# Fitting an antibody to a bacterial dehydratase, one side chain at a time

A proline sits in a surface loop of our target, a putative pterin-4-alpha-carbinolamine dehydratase from bacteria. In the starting antibody Fv, the heavy and light chains meet around its rigid ring and reach out to the helices on either side.

Target sequence: MSDLKNRHCEPPERFPGPMSPADRDAMLKQLHPEWNLDSDQGPISRRLRFGNFHETVGFVNAVAWIANREDHHPDLEVSYNQCVVRFTTHAVNGLTLNDFVCAARIDALLE

Starting Fv: VH: QVQLVQSGAEVKKPGASVKVSCKAFGYTLTDYDLHWVRQAPGQGLEWVGWINPSSGQTRYAQKFQGRVTMTRDTSISTAYMELSRLRSDDTAVYYCARFVFFYVDGFDSWGQGTMVTVSS VL: DIQMTQSPSSVSASVGDRVTIACQASQYIDDYLNWYQQRPGKAPQLLIYAADTLQSGVPSRFSGSGSGTDFTLTINSLQPEDFATYYCQQTESLPWTFGGGTKLEIK

Folding the sequences together gives this model.
């Protein structure tokens, strides 16, 4: 249905709890193949590599822009030329639509 | 081919408890959320609560908090709803329904319903 | 809680007629609105989700419209199997709530 990169994060009241395994798996298939499911409850994560620190920080700033606009924020591990982006929804101790929307928007940055 | 088959009708006295079962066929119970919805005779539909069959996590409508318990046994693909301290206004058909969030955001499969009658 | 108000509560119509059923939410729900059909003695069945999208297998004579707080279900050229009770449901926020229903009867 709707392209995930064009959707927006939803308020927490929409989610009774974490996404079911079937819905989670369907959402994961919509993302770049490098996104991994770290455990059954998440997080989802992707490691990105860059040529230098300027490119890495530029990416981090772009991610922050998306996260601030959607009011849903990742955990980031930032090195000289790498960034690991992790999404989860702490309010439900698992994954929601919001994790996949933000991941898809990051994928769109790198196209 | 998805089917939810519920246990049979029950007649109970006020103050008793009832446990309704819902067995899933044609899909893996733990893959989708399951909800319970009731319908009093001649009345509309009322959401009772939700269970994630994978984790066992639940959430109940405030009206039922403290009186309802939703559980499941994944080894036999069966979910349960138990309602205690029954009152005459709990007389209703109780449905289990599978929820699909991804592209539907709705109840795409329902059990046949279980009539629970509470009378003195 | 979001209240869902359906009107009319019942309607009498003949085969071939066009019928419109209204549903109003007590607050903004975007397009998170579903329609269900319930035939006598049967469980509800999903007809329409996201306000205007037909569930697989639902005839094209059914259509949904609206967004925000005001929604309609329209049935063009009624068939004998369409005489049932119709419910709207919001999925914007918990608890998910249903309208009171509209019973469609043969005139």
């Amino acid at each position: 249905m709707s392209d995930l990169k064009n959707r927006h994060c939803e308020p927490p009241e929409r989610f009774p709890g974490p996404m079911s395994p079937a819905d989670r798996d369907a959402m994961l298939k919509q993302l770049h193949p490098e996104w991994n499911l770290d455990s059954d409850q998440g997080p989802i994560s992707r490691r990105l590599r860059f040529g230098n620190f300027h490119e890495t920080v530029g990416f981090v700033n772009a991610v922050a822009w998306i996260a601030n606009r959607e009011d849903h924020h990742p955990d980031l591990e930032v090195s000289y030329n790498q960034c690991v982006v992790r999404f989860t929804t702490h309010a439900v101790n698992g994954l929601t639509l919001n994790d996949f929307v933000c991941a898809a928007r990051i994928d769109a940055l790198l196209e | 081919q998805v089917q939810l088959v519920q246990s049979g009708a029950e007649v109970k006295k006020p103050g008793a408890s009832v446990k309704v079962s819902c067995k899933a066929f044609g899909y893996t119970l733990t893959d989708y959320d399951l909800h319970w919805v009731r319908q009093a005779p001649g009345q509309g539909l009322e959401w009772v609560g939700w269970i994630n069959p994978s984790s066992g996590q639940t959430r109940y409508a405030q009206k039922f908090q403290g009186r309802v318990t939703m559980t499941r046994d994944t080894s036999i693909s069966t979910a349960y709803m138990e309602l205690s301290r029954l009152r005459s206004d709990d007389t209703a058909v109780y449905y289990c329904a599978r929820f699909v969030f991804f592209y539907v955001d709705g109840f795409d499969s329902w059990g046949q319903g279980t009539m629970v009658t509470v009378s003195s | 809680d979001i209240q869902m108000t359906q009107s009319p509560s019942s309607v009498s119509a003949s085969v071939g007629d066009r019928v419109t059923i209204a549903c109003q939410a007590s607050q903004y729900i975007d397009d998170y609105l579903n329609w269900y059909q319930q035939r006598p003695g049967k469980a509800p069945q999903l007809l329409i989700y996201a306000a205007d999208t037909l569930q697989s297998g639902v005839p094209s004579r059914f259509s949904g419209s609206g967004s925000g707080t005001d929604f309609t279900l329209t049935i063009n050229s009624l068939q004998p199997e369409d005489f049932a009770t119709y419910y709207c449901q919001q999925t914007e926020s918990l608890p998910w709530t249903f309208g009171g229903g509209t019973k469609l009867e043969i005139k």

Every structure here is computed, and the rankings reflect predictions about the interface rather than measurements of binding. Antibody residues carry H: for heavy or L: for light, and target residues have no prefix. Numbering runs sequentially along each chain, not by an antibody scheme. Each step makes a replacement in the incumbent, the best design so far.

## Step 1: H:Q57V

H:Gln57, in CDR-H2, only grazes the target's Pro18 and Val92. With valine in its place, the design ranks worse. No reliable binding pose emerges, so the reason is a guess: valine branches at its beta carbon, right beside the backbone, and may fit this position poorly.

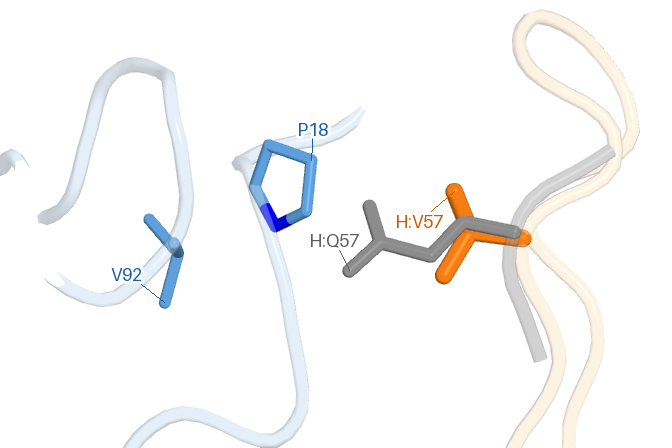
H:Q57V near Pro18 and Val92, with the old side chain in gray, the new one in orange and target residues in blue. Throughout, dashed lines are the polar contacts of just the one model drawn; the text follows the consensus of the predictions, so the two can differ.

## Step 2: H:Q57I

The same glutamine, at the fringe of Pro18 and Val92, now becomes isoleucine. Predicted affinity falls, and the pose is uncertain. Isoleucine is larger than valine but shares its beta branch, which suggests a problem of shape.

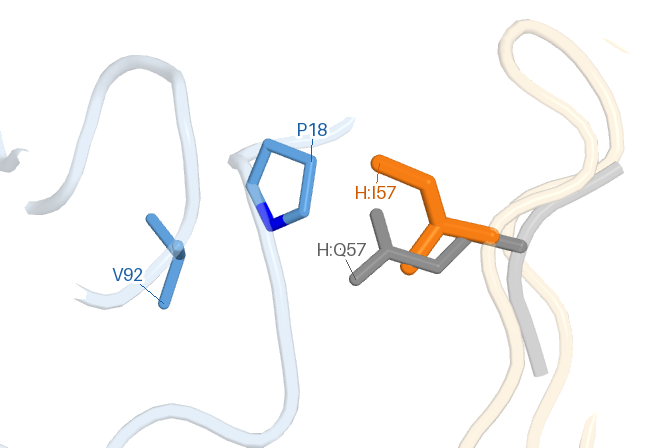
H:Q57I beside the target's Pro18 and Val92.

## Step 3: L:T91W

Tryptophan replaces L:Thr91, a CDR-L3 residue whose backbone hydrogen-bonds to Arg14. This variant ranks far worse and cannot be placed on the target with confidence. The bulky indole ring may crowd the space around Arg14, which also forms a salt bridge with H:Asp105.

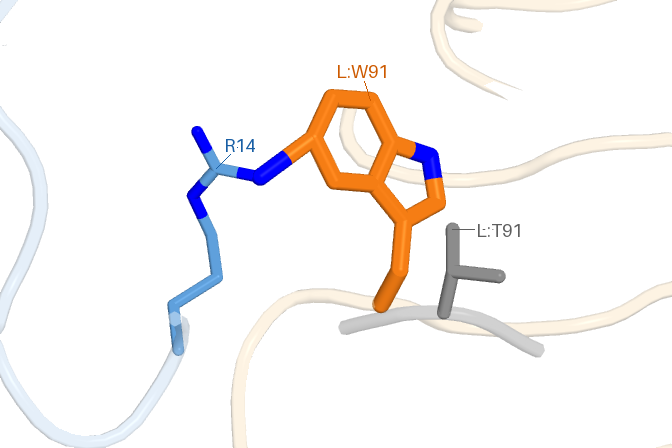
L:T91W with the target's Arg14.

## Step 4: H:Q57L

Leucine takes the place of H:Gln57 and its faint contacts with Pro18 and Val92. The ranking is about level, so the incumbent stays.

The leucine rests against Pro18, and elsewhere L:Tyr32 gains a hydrogen bond to Arg7, without a clear net benefit. Like glutamine, leucine has no beta branch. That supports the idea that valine and isoleucine suffer from their shape more than their hydrophobicity.

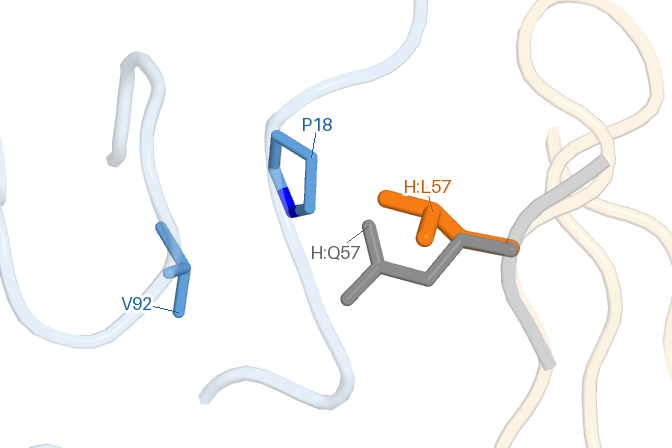
H:Q57L beside the target's Pro18 and Val92.

## Step 5: H:W50F

In CDR-H2, H:Trp50 lies against Pro16 and Gly17. When it becomes phenylalanine, predicted affinity falls sharply, leaving no trustworthy pose. Proline rings and glycine backbones sit well on broad aromatic faces, and the smaller ring probably covers too little of this loop.

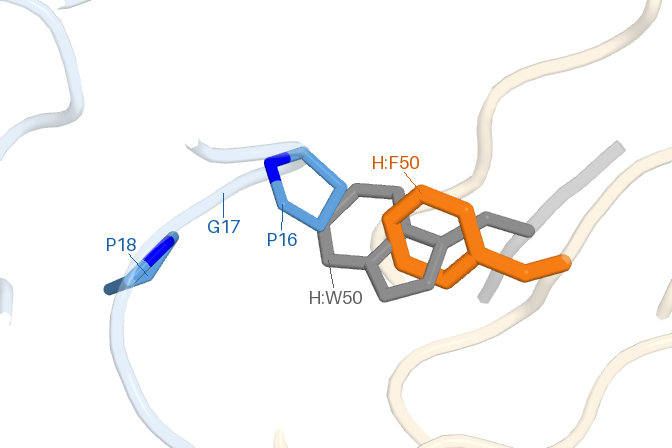
H:W50F with the target's Pro16, Gly17 and Pro18.

## Step 6: L:W96L

L:Trp96 meets Pro16 from CDR-L3, and this step turns it into leucine. The result ranks far worse. The modelled complex is too uncertain to read, but hydrophobicity alone seems a poor substitute for a flat ring against the proline.

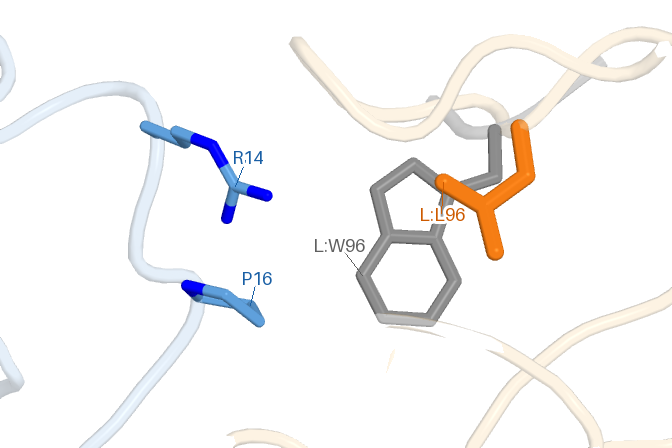
L:W96L near the target's Arg14 and Pro16.

## Step 7: H:D31W

H:Asp31, in CDR-H1, touches Ala22 and uses its backbone to hydrogen-bond with Ser20 and the backbone of Ala22. A tryptophan here ranks worse and yields no dependable pose. Backbone bonds can in principle survive a replacement, so the large ring may be preventing the close approach they need.

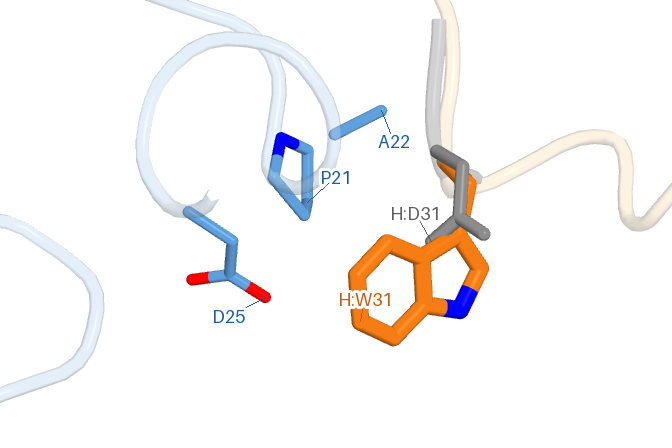
H:D31W near the target's Pro21, Ala22 and Asp25.

## Step 8: L:W96H

Histidine stands in for L:Trp96, the light chain's ring against Pro16. Predicted affinity falls steeply, and the binding arrangement is unresolved. Histidine is aromatic, but smaller and more polar. Together with leucine, it suggests that this position needs the full surface of an indole.

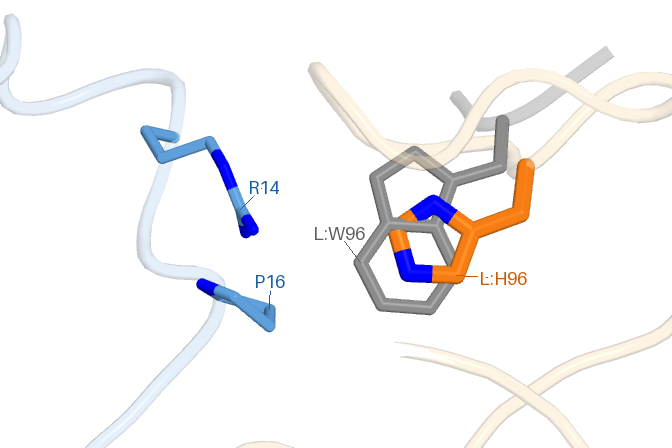
L:W96H near the target's Arg14 and Pro16.

## Step 9: H:R59V

H:Arg59 of CDR-H2 leans on Pro16 and hydrogen-bonds to its backbone. Changed to valine, it gives a design that ranks far worse, with no convincing pose. Valine's short side chain cannot donate a hydrogen bond, which is a likely cause.

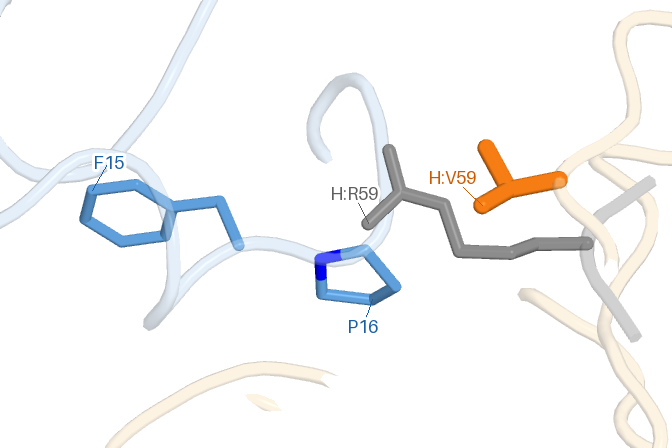
H:R59V with the target's Phe15 and Pro16.

## Step 10: H:N52Y

Tyrosine replaces H:Asn52, a CDR-H2 residue that just brushes Pro18. The variant ranks better and becomes the incumbent.

H:Tyr52 lies along Pro18, Met19, Ser20 and Pro21, and hydrogen-bonds to the backbone of Met19. Some contacts disappear elsewhere: H:Ser54 with Pro21, H:Phe101 with Phe15, and H:Tyr103 with Met1. The trade probably pays because tyrosine offers both a ring for the prolines and a hydroxyl for the exposed backbone between them.

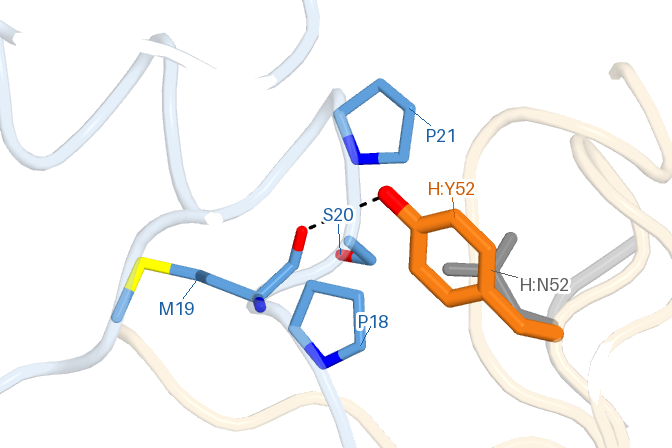
H:N52Y with the target's Pro18, Met19, Ser20 and Pro21.

## Step 11: H:F102V

In the new incumbent, H:Phe102 of CDR-H3 contacts Met1 and the helix residues Asp23, Ala26, Met27 and Gln30, while its backbone hydrogen-bonds to Asp23. With valine here, predicted affinity rises, and the replacement is carried forward alongside H:N52Y.

Valine gives up Gln30 but keeps the other contacts, including the hydrogen bond. The contacts alone do not explain the gain, though a compact side chain may settle against the helix with less strain.

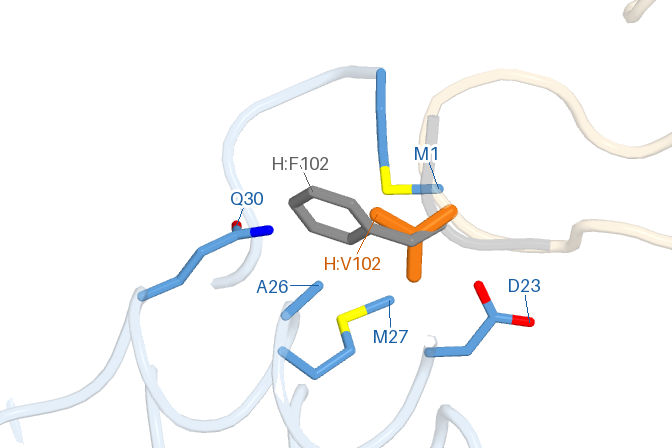
H:F102V among the target's Met1, Asp23, Ala26, Met27 and Gln30.

## Step 12: H:Y32M

H:Tyr32, in CDR-H1, sits against Ala22. Methionine in its place ranks far worse. It only skims Ser20 and Ala22, and H:Phe101 loses its packing against Asp23. The rigid ring may both cover the start of the helix and support CDR-H3 in a way that a flexible chain cannot.

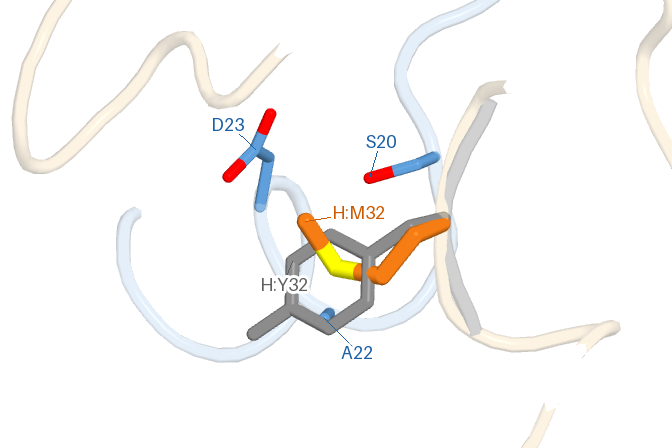
H:Y32M near the target's Ser20, Ala22 and Asp23.

## Step 13: L:T91Q

L:Thr91, which in the incumbent makes only glancing contact with Arg14, becomes glutamine. This design ranks better and takes over as the incumbent.

Glutamine's contact with Arg14 is just as marginal, and the new packing appears elsewhere, between H:Tyr32 and Asp23. Nothing local clearly accounts for the improvement. Perhaps a slender polar chain fits a space that tryptophan overfills.

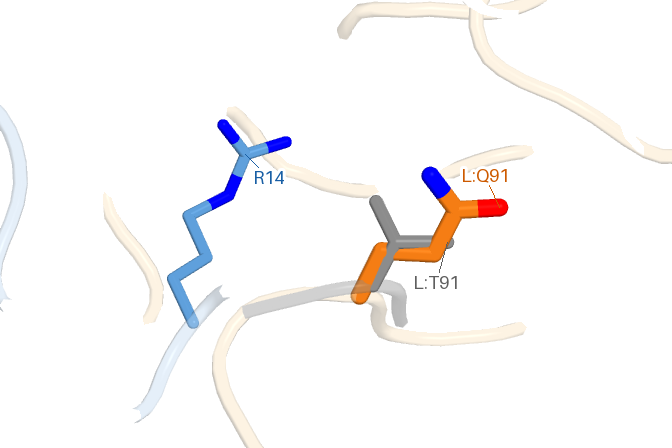
L:T91Q with the target's Arg14.

## Step 14: H:Y32K

Lysine replaces H:Tyr32, which now rests on both Ala22 and Asp23. Predicted affinity falls a long way, and no pose is reliable. A positive charge near Asp23 looks plausible, but lysine and methionine are both flexible and lack a ring, so the flat aromatic shape is probably what matters.

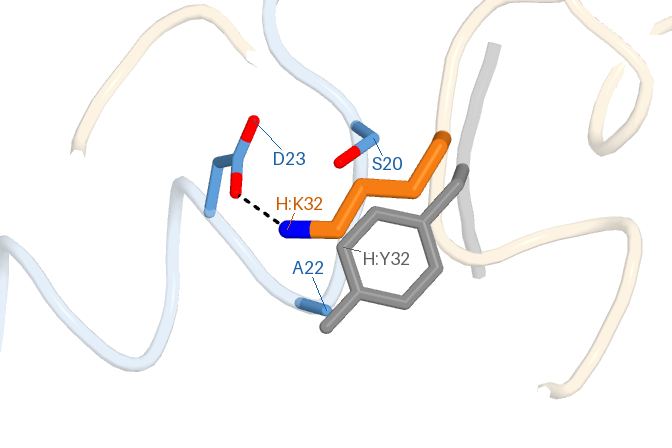
H:Y32K near the target's Ser20, Ala22 and Asp23.

## Step 15: H:R59Y

In the incumbent, H:Arg59 touches Pro16 and hydrogen-bonds to the backbones of Phe15 and Pro16. The tyrosine variant ranks far worse, with its position on the target in doubt. Since valine also fares badly, the loop's carbonyls seem to need arginine's reach and its hydrogen-donating guanidinium group.

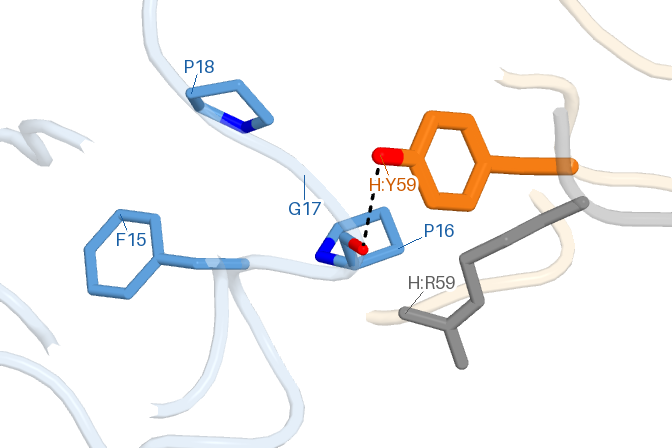
H:R59Y with the target's Phe15, Pro16, Gly17 and Pro18.

## Step 16: H:D33E

H:Asp33 of CDR-H1, just within reach of Pro18 and Ser20, is lengthened to glutamate. Predicted affinity falls sharply, and the incumbent stays.

Glutamate makes only faint contact with Pro16, Pro18 and Ser20, while H:Tyr32 loses its packing against Asp23. The charge is unchanged, so the extra length may be nudging CDR-H1 out of position.

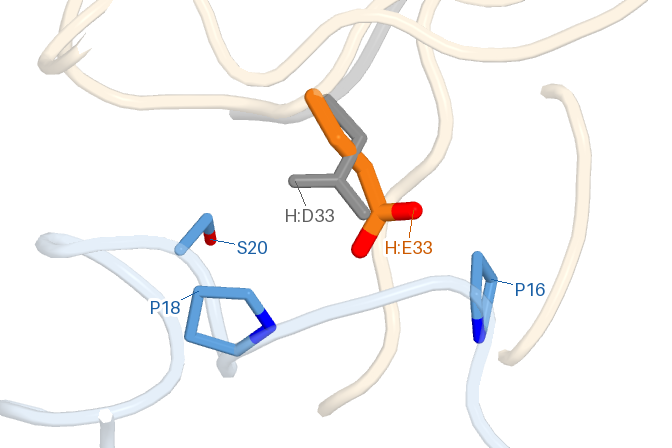
H:D33E near the target's Pro16, Pro18 and Ser20.

## What this target wants

The best design of the series carries H:N52Y/H:F102V/L:T91Q. It ranks far better than the start, and its interface is predicted with confidence.

Final Fv: VH: QVQLVQSGAEVKKPGASVKVSCKAFGYTLTDYDLHWVRQAPGQGLEWVGWIYPSSGQTRYAQKFQGRVTMTRDTSISTAYMELSRLRSDDTAVYYCARFVFVYVDGFDSWGQGTMVTVSS VL: DIQMTQSPSSVSASVGDRVTIACQASQYIDDYLNWYQQRPGKAPQLLIYAADTLQSGVPSRFSGSGSGTDFTLTINSLQPEDFATYYCQQQESLPWTFGGGTKLEIK

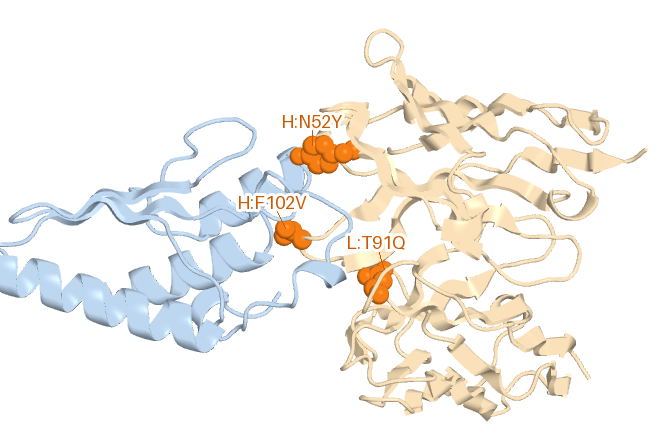
The final complex, with the target in pale blue, the binder in pale orange and the side chains that differ from the start as orange spheres.

The predictions favor broad aromatic faces along the target's proline-rich loop: H:Trp50 and L:Trp96 around Pro16, and H:Tyr52 from Pro18 to Pro21. They also favor hydrogen-bond donors for that loop's backbone, supplied by H:Arg59 and H:Tyr52.

At the following helix, the preferred arrangement has the H:Tyr32 ring over Ala22 and Asp23, with a compact valine at H:102. The backbones of H:Asp31, H:Phe101 and H:Val102 add hydrogen bonds. H:Phe101 also meets a hydrophobic patch, H:Asp105 pairs with Arg14, and L:Tyr32 bonds to Glu10, although no step tests those side chains. Near Arg14, glutamine is the best residue tried at L:91.

The predictions argue against shrinking either tryptophan, replacing H:Arg59, or trading the H:Tyr32 ring for a flexible chain. They also disfavor beta-branched residues at H:57, tryptophan at H:31 or L:91, and even the small extension from aspartate to glutamate at H:33.